Student: The target is a HEPN domain-containing protein: MNEYKKLLSLSLEELEIAALLLDREHYRTCLSRSYYSIYYATQALLLSQNLYASTHKGTIRLFGQHFVKTGQFSSEWAKILSDAYELRQLSDYDADFTGTFAEAKKSLEQAKAFVAEVEKLLNAQ

The starting binder is a nanobody, numbered sequentially along its chain: QLQLVESGGGLVQAGGSMRLSCAASRNLGGFILGWHRQAPGKQRELVAKIIADVGEYADSVKGRFTISRDNTKNTVYLQMNSLKVEDTAVYYCAAYPLLTDETYWGQGTQVTVSS

Here is the predicted structure of the unmutated complex.
């Protein structure tokens, strides 16, 4: 029971760090931290239903299967999760990718919205 | 809901020091925290904010003021050193949730710096 709350706390810590990185114009790293905030919130959601995934792609698949197909989340949230994962891979893999303020800002705002939606659902249980 | 209560204000001589405290009614995780001040006849202005334990300061207070927090006590602090008469103001604690657009304010504490 408390384990998913620990994952939510990690998600909020990543969001706070992402906000600092945006403020300091570290856009690439802001994108990466924004993804991890979404990732930890998704893991909290999965764990609340005794679902487990050990990979990023597994996490995305289980979220779609158990929360999107069931109607608890619209498909737009699955796109936010998968797009954030792709941006994190680009940030980590492509040495020429720097990211822009607009990209980092959008990713951070989407991460905040995602985490808020997860928190709302978990608090309603 | 989050309640914020400031304390530690009062009268101090120019050049002196004072520490303000802001007690929160709940855990401060998920908030950006700050101190604002409002001098008589002036607009409320940001003095300091703290994000991920990194403080940022208005130019007028850099090197003199330090913001910090203690999450185990749900408390935010403003250490004010080398105080000047122009630091005279009502000081307000503020909390900005990461997930919403709301801002939570304390009631304020008066700081008066005499020459």
């Amino acid at each position: 029971m408390n384990e998913y709350k620990k994952l939510l706390s990690l998600s909020l810590e990543e969001l706070e760090i992402a906000a600092l990185l945006l403020d300091r114009e570290h856009y690439r790293t802001c994108l990466s931290r924004s993804y991890y905030s979404i990732y930890y919130a998704t893991q909290a959601l999965l764990l609340s239903q005794n679902l487990y995934a050990s990979t990023h792609k597994g996490t995305i698949r289980l979220f779609g299967q158990h929360f999107v197909k069931t109607g608890q989340f619209s498909s737009e949230w699955a796109k936010i999760l998968s797009d954030a994962y792709e941006l994190r891979q680009l940030s980590d893999y492509d040495a020429d990718f720097t990211g822009t303020f607009a990209e980092a800002k959008k990713s951070l705002e989407q991460a905040k919205a995602f985490v808020a939606e997860v928190e709302k659902l978990l608090n309603a249980q | 809901q989050l309640q914020l209560v400031e304390s530690g204000g009062g009268l101090v001589q120019a050049g002196g020091s004072m520490r303000l405290s802001c007690a929160a009614s709940r855990n401060l995780g998920g908030f950006i925290l700050g101190w604002h001040r409002q001098a008589p006849g002036k607009q409320r202005e940001l003095v300091a904010k703290i994000i991920a334990d990194v403080g940022e300061y208005a130019d007028s207070v850099k090197g003199r003021f330090t913001i910090s927090r203690d999450n185990t006590k749900n408390t935010v602090y403003l250490q004010m050193n080398s105080l000047k008469v122009e630091d005279t103001a009502v000081y307000y604690c503020a909390a900005y949730p990461l997930l919403t657009d709301e801002t939570y304010w304390g009631q304020g504490t008066q700081v008066t710096v005499s020459s």

Tutor: All structures here are computer models, and the effects on binding are predicted from them rather than measured.

Student: True or false: the replacement Ile51Asp would cost the binder some of its binding.

Tutor: True, binding is predicted to drop. Ile51, in the binder's CDR2 loop, rests against the target's Glu16 and Leu20. With aspartate, no reliable binding arrangement emerges. It probably takes hydrophobic cover away from Leu20 while bringing a negative charge up to Glu16. The starting sequence remains the working design, on which the next replacement is made.

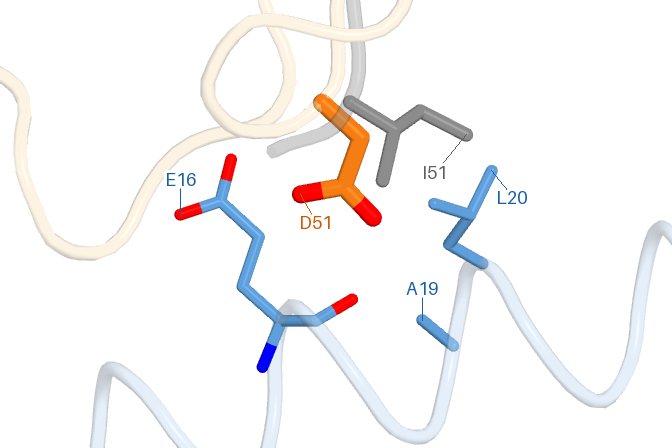
Ile51Asp laid onto the earlier pose, with the old side chain gray, the new one orange, and target Glu16, Ala19 and Leu20 blue. Each close-up shows one of several predicted models, with close polar atoms joined by dashes; a bond that most other predictions lack is treated as absent in the text.

Student: Choose one label for Leu99Phe: beneficial, detrimental, or neutral.

Tutor: Detrimental, by prediction. Leu99 in CDR3 nestles among target Leu12, Lys112, Val115 and Ala116, whereas the phenylalanine design cannot be placed with confidence. Both side chains are hydrophobic, so the trouble may be the size and flat shape of the ring.

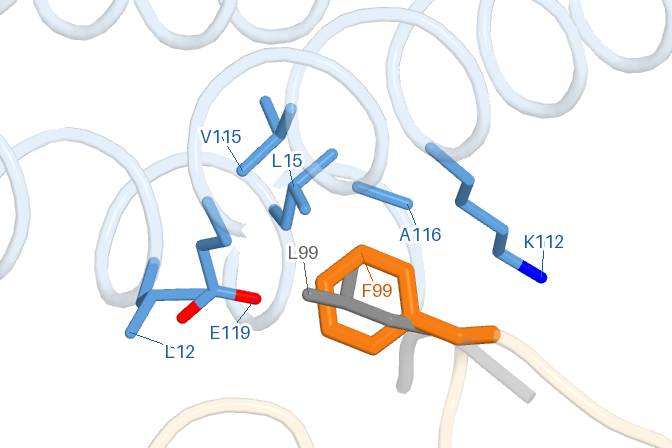
Leu99Phe among target Leu12, Leu15, Lys112, Val115, Ala116 and Glu119.

Student: Does Ile51Leu leave binding unchanged?

Tutor: No, predicted binding goes up sharply. Leucine keeps the contacts with target Glu16 and Leu20 and also reaches Ala19. Elsewhere in the binder, Gly30 gains a backbone hydrogen bond to target Glu16, Ala52 meets target Leu20, and Leu98 meets target Ala19. Leucine branches one carbon farther from the backbone than isoleucine, which may let the loops settle more closely against the helix. This becomes the working design.

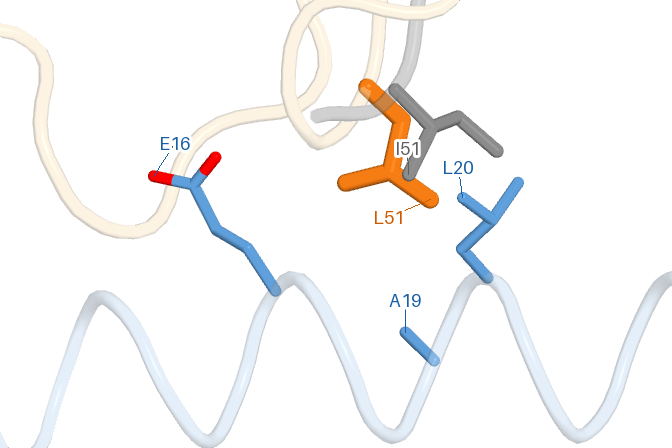
Ile51Leu beside target Glu16, Ala19 and Leu20.

Student: Estimate whether Leu51Phe improves, impairs, or maintains binding.

Tutor: It is expected to impair binding severely. Leucine's fit against target Glu16, Ala19 and Leu20 gives way to an uncertain pose. Taken with the isoleucine and aspartate results, this suggests that the site needs a hydrophobic side chain of a particular shape, with little room for a ring.

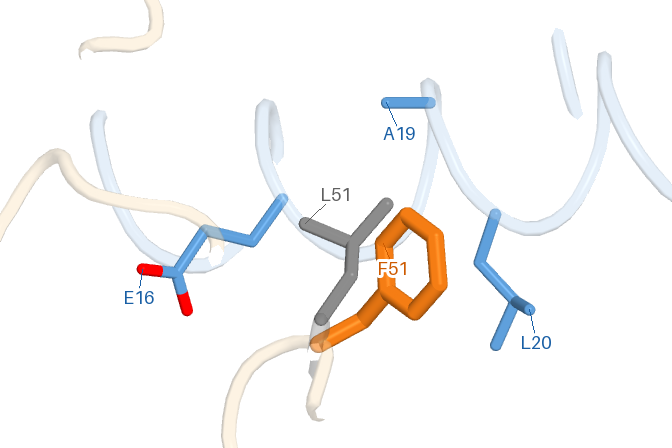
Leu51Phe with target Glu16, Ala19 and Leu20.

Student: Good or bad for binding: Pro97Arg?

Tutor: Very good, in the prediction. Pro97 in CDR3 has no lasting contact with the target, but the long, positively charged arginine forms a salt bridge with target Glu119. Target Lys112 also gains packing from binder Leu98 and a salt bridge with binder Asp101, although Asp101 now lies near the similarly charged target Glu109. Both the new charge pairs and release from proline's backbone constraint may contribute. Arg97 joins Leu51 in the working design.

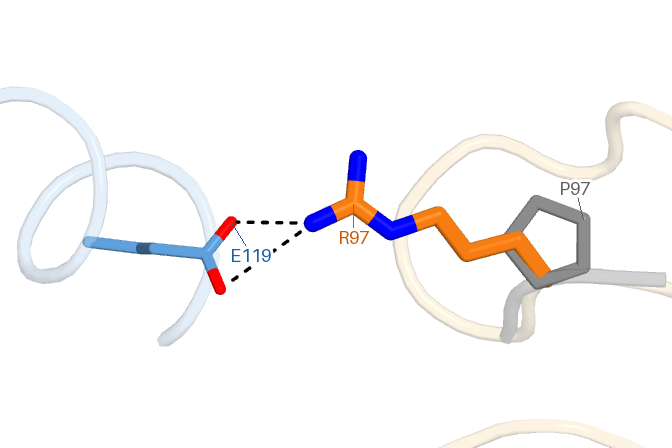
Pro97Arg and target Glu119.

Student: What's the likely effect of Gly29Tyr?

Tutor: No real change in predicted binding. Gly29 in CDR1 only grazes target Leu12 and Glu16, while tyrosine lies against Ser9, Leu12 and Glu13 on that helix. The contacts don't explain why the extra surface brings no benefit. The working design keeps glycine.

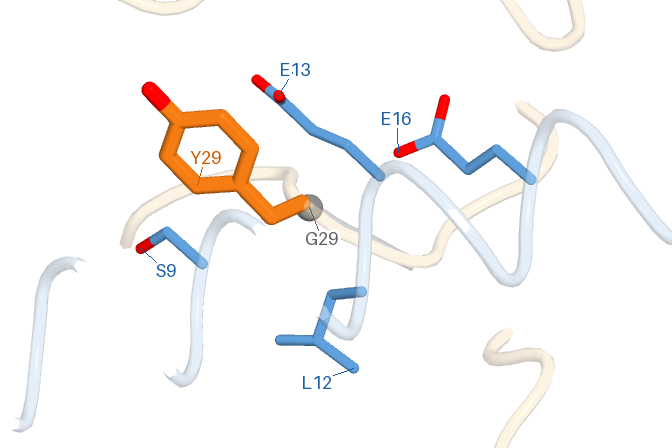
Gly29Tyr near target Ser9, Leu12, Glu13 and Glu16.

Student: True or false: Leu98Gln would cost some binding.

Tutor: True, and the predicted loss is large. Leu98 in CDR3 sits against target Leu15, Glu16, Ala19 and Lys112, and with glutamine the model finds no convincing placement. Even glutamate and lysine have hydrocarbon stems that a leucine can lean on, so a polar amide probably suits this patch poorly.

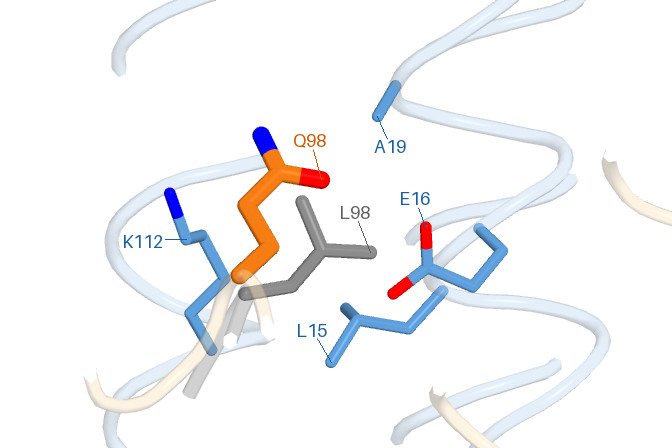
Leu98Gln among target Leu15, Glu16, Ala19 and Lys112.

Student: Which label fits Leu28Ile together with Leu98Arg: beneficial, detrimental, or neutral?

Tutor: Strongly detrimental, as modelled. Beforehand, Leu28 in CDR1 merely brushes target Glu16, while Leu98 covers the patch around target Leu15 and Ala19. Afterward, there is no dependable pose. A positive charge on that patch, near target Lys112, is a plausible cause, but neither replacement is examined alone.

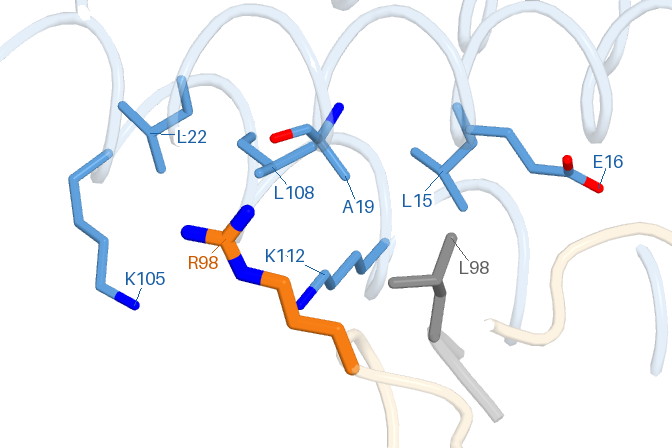
Leu98Arg laid onto the earlier pose, with target residues including Leu15, Glu16, Ala19 and Lys112.

Student: Does Phe31Arg leave binding as it is?

Tutor: No, computed binding falls a long way. Phe31 in CDR1 has only a glancing contact with target Glu16. With arginine, the binder adopts a different pose, in which the new side chain skims target Glu13 and Ile17. The phenylalanine may help shape the loop, since its direct contact seems too slight to explain the loss.

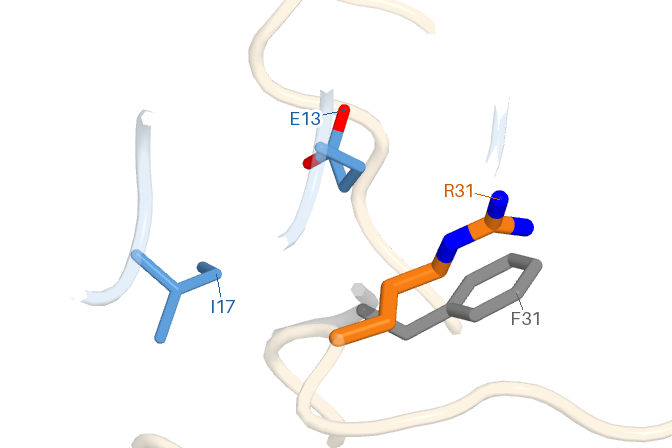
Phe31Arg near target Glu13 and Ile17, with the old binder laid onto the new pose.

Student: Would you estimate that Leu28Phe with Gly30Pro improves, impairs, or maintains binding?

Tutor: The pair is predicted to impair it greatly. In the working design, Leu28 hardly reaches target Glu16, but the backbone of Gly30 hydrogen-bonds to it. The new design has no well-defined placement. Proline lacks a backbone amide hydrogen and restricts how a loop bends, so it could disrupt that bond, though the bulkier Phe28 may share the blame.

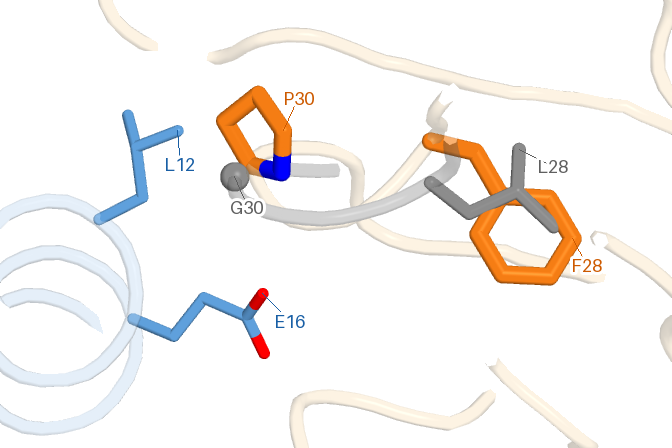
Gly30Pro and Leu28Phe laid onto the earlier pose, beside target Leu12 and Glu16.

Student: Is Leu99Lys good or bad for binding?

Tutor: Very bad, according to the prediction. Binder Leu99 now contacts target Leu12, Leu15, Lys112, Val115 and Ala116, and lysine leaves the pose unresolved. Burying a charge in this mostly hydrophobic patch is probably costly, particularly beside the target's own Lys112.

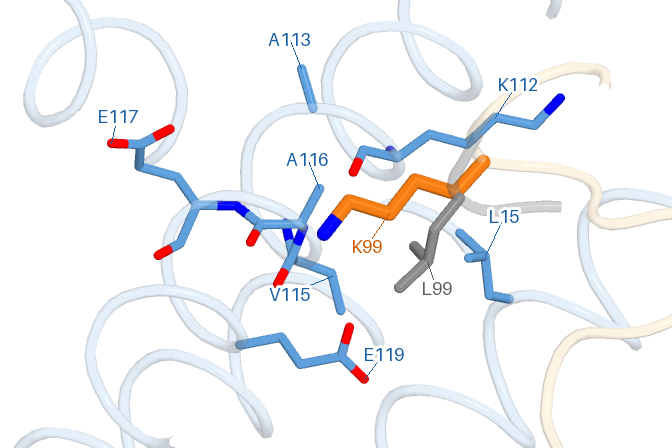
Leu99Lys laid onto the earlier pose, with target residues including Leu15, Lys112, Val115 and Ala116.

Student: What's the likely effect of Leu99Asp?

Tutor: A large loss in predicted binding. Aspartate still touches target Lys112, Val115 and Ala116, but it loses Leu12 and Leu15 and sits near the target's negative Glu119. Binder Ala52 also loses contact with target Ile17. With both charges and an aromatic ring faring worse, position 99 seems to need leucine's shape as well as its hydrophobicity.

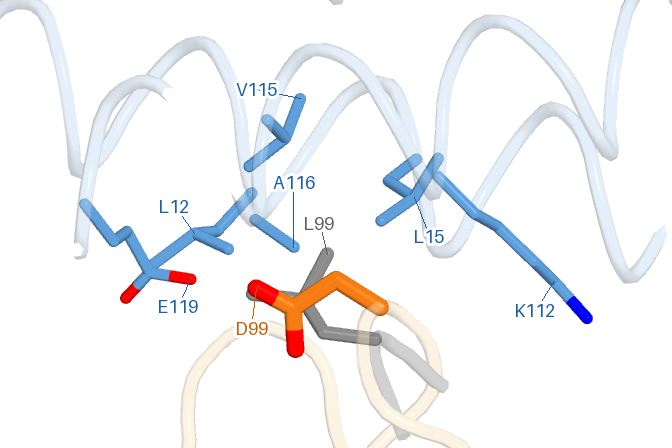
Leu99Asp among target Leu12, Leu15, Lys112, Val115, Ala116 and Glu119.

Student: True or false: Gly30Leu plus Leu99Trp would cost some binding.

Tutor: True, much of the predicted binding is lost. Gly30 supplies a backbone hydrogen bond to target Glu16, and Leu99 fills the patch around target Val115. With both replaced, no trustworthy complex emerges. Each replacement adds considerable bulk, so crowding at either site could be responsible.

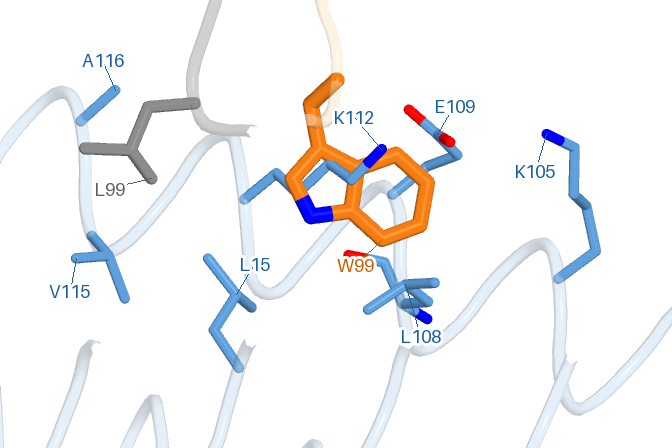
Leu99Trp laid onto the earlier pose, with target residues including Leu15, Leu108, Lys112 and Val115.

Student: Choose a label for Gly29Tyr with Leu33Val: beneficial, detrimental, or neutral.

Tutor: Neutral, as computed. Tyrosine again turns glycine's faint contact into packing against target Ser9, Leu12 and Glu13. Position 33 in CDR1 has no consistent target contact as either leucine or valine. Binder Asp101 is no longer close to target Glu109, but there is no net gain, and neither replacement is kept from this design.

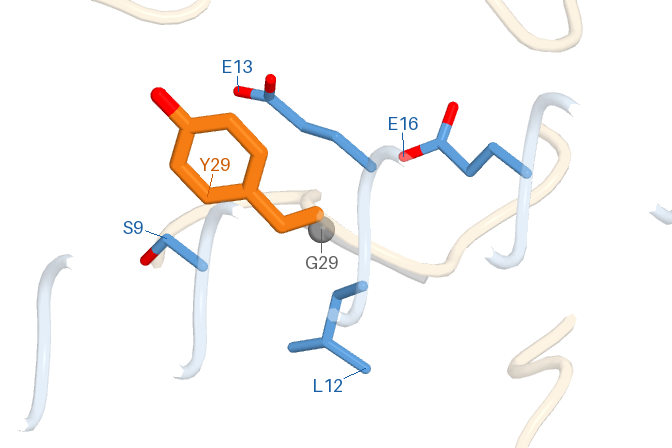
Gly29Tyr alongside target Ser9, Leu12, Glu13 and Glu16.

Student: Is binding unchanged by Ala52Asn?

Tutor: No, modelled binding drops steeply. Ala52 in CDR2 tucks against target Glu16, Ile17 and Leu20, with a backbone hydrogen bond to Glu16. Asparagine retains only the Ile17 contact. A larger, polar side chain probably keeps this part of the loop from lying close to the helix.

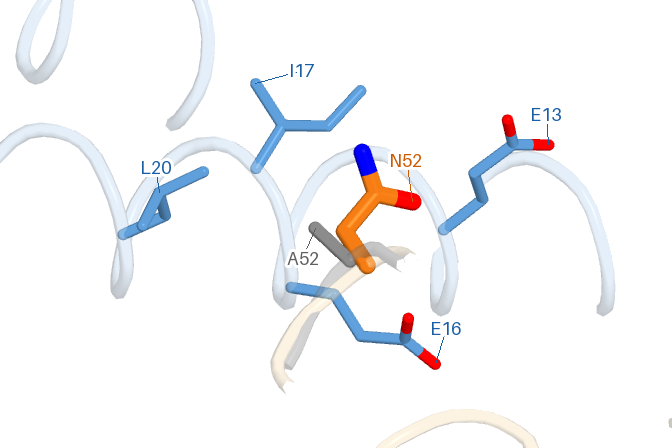
Ala52Asn with target Glu13, Glu16, Ile17 and Leu20.

Student: Estimate whether Phe31Ser with Glu56Arg improves, impairs, or maintains binding.

Tutor: A major impairment is predicted. Glu56 in CDR2 forms a salt bridge with target Arg24 while lying near the negative Asp23. Arginine reverses this, pairing with Asp23 while pressing against the positive Arg24, so a repulsion remains. Ser31, like phenylalanine, only grazes target Glu16. Binder Leu98 gains a backbone hydrogen bond to target Lys112, but Arg97 loses its salt bridge to target Glu119. That loss may matter, though it cannot be assigned to either replacement alone.

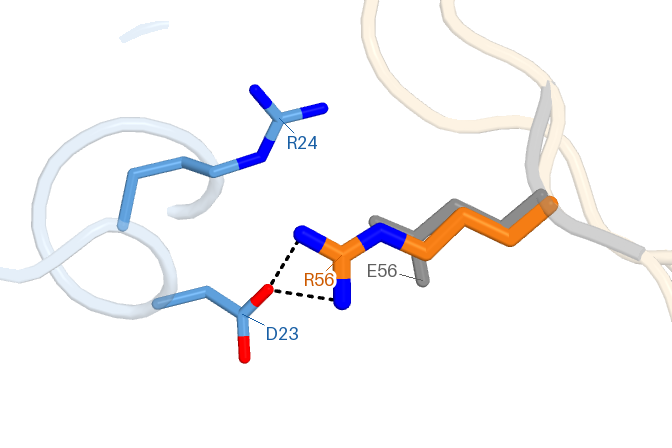
Glu56Arg beside target Asp23 and Arg24.

Student: Good or bad for binding: Gly29Pro?

Tutor: Neither, by prediction. Proline trades glycine's light touch on target Leu12 and Glu16 for contact with Glu13, and binder Leu99 slips away from target Ala116. Position 29 appears to tolerate very different side chains. The working design stays as it is.

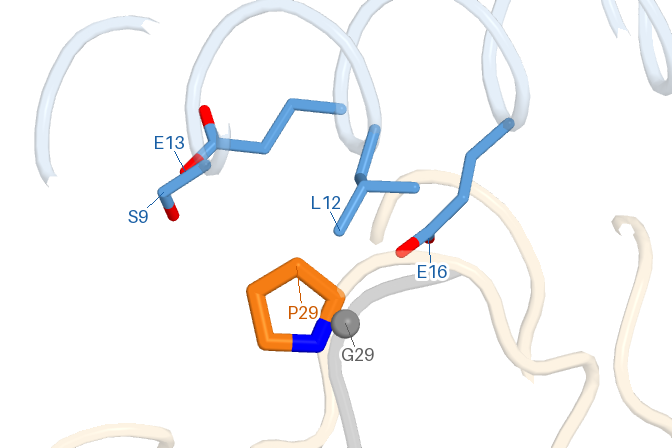
Gly29Pro near target Ser9, Leu12, Glu13 and Glu16.

Student: What's the likely effect of Gly29Tyr together with Asp53Gly?

Tutor: A gain in predicted binding. Tyr29 covers target Ser9, Leu12 and Glu13, where glycine offers little, and binder Asp101 no longer sits near target Glu109. Position 53 in CDR2 has no steady target contact before or after. Since Gly29Tyr alone is neutral, Asp53Gly seems to contribute, by itself or in combination. It might relax the loop or reduce negative charge near an acidic helix, but the contacts don't settle this. Both replacements enter the working design.

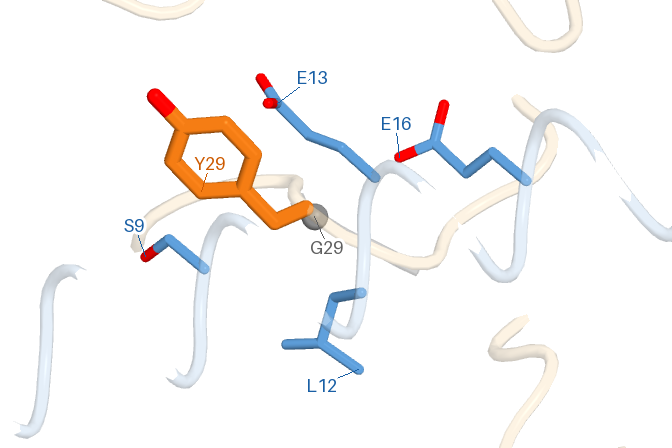
Gly29Tyr with target Ser9, Leu12, Glu13 and Glu16.

Student: True or false: Leu98Asp would cost some binding.

Tutor: True, a heavy loss is predicted. Leucine lies against target Leu15, Glu16, Ala19 and Lys112, while the aspartate design finds no secure pose. As with glutamine, lost hydrophobic packing is the likely reason, perhaps worsened here by repulsion from target Glu16. Leu98 stays.

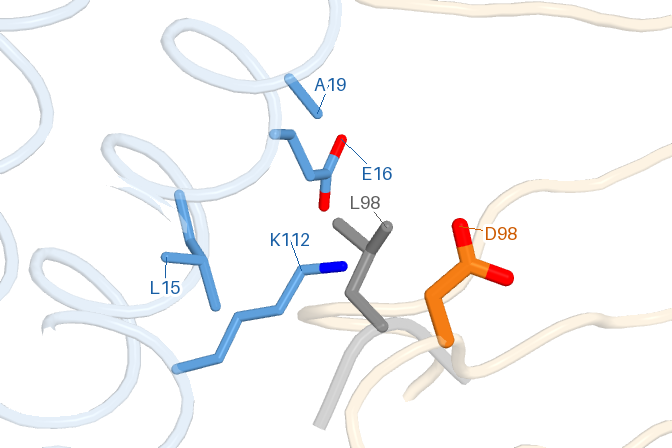
Leu98Asp laid onto the earlier pose, among target Leu15, Glu16, Ala19 and Lys112.

Student: Which design ranks highest overall?

Tutor: The one carrying Gly29Tyr, Ile51Leu, Asp53Gly and Pro97Arg. It is predicted to bind far better than the starting design, and its interface is modelled with confidence. Its sequence is: QLQLVESGGGLVQAGGSMRLSCAASRNLYGFILGWHRQAPGKQRELVAKILAGVGEYADSVKGRFTISRDNTKNTVYLQMNSLKVEDTAVYYCAAYRLLTDETYWGQGTQVTVSS

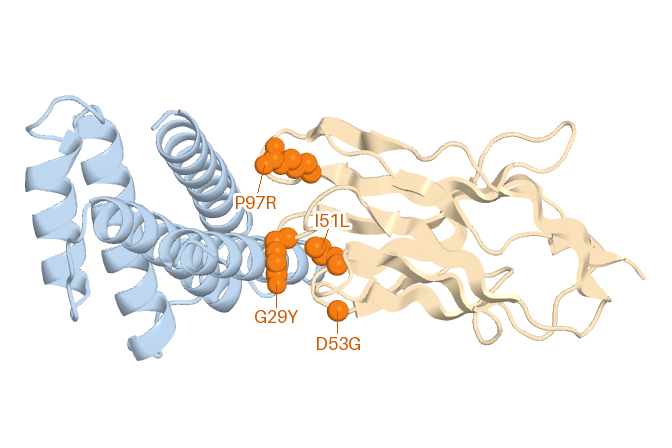
The whole final complex, with the target pale blue, the binder pale orange, and the side chains that differ from the start as orange spheres.

Student: So what does this target want from a binder?

Tutor: The predictions favor closely fitting hydrophobic side chains against its helices. Binder Leu51 covers target Glu16, Ala19 and Leu20, while Leu98 and Leu99 cover the surface around target Leu12, Leu15, Lys112 and Val115. A small Ala52 suits the close approach to target Ile17 and Leu20. Binder Val54 also touches Leu20, though it is never varied.

Around that core, they favor Arg97 paired with target Glu119, and the best design retains Gly30 with its backbone hydrogen bond to target Glu16. It also keeps salt bridges from framework Arg69 to target Glu16 and from Glu56 to target Arg24, although the separate value of these retained contacts is untested. Binder Phe31 appears worth keeping despite its slight contact. Position 29 is permissive, with tyrosine coming out ahead only alongside Gly53.

The predictions argue against polar or charged residues in place of the core leucines, aromatic rings at 51 or 99, and a larger polar residue at 52. They favor matching the shape of this surface over simply adding bulk or contacts.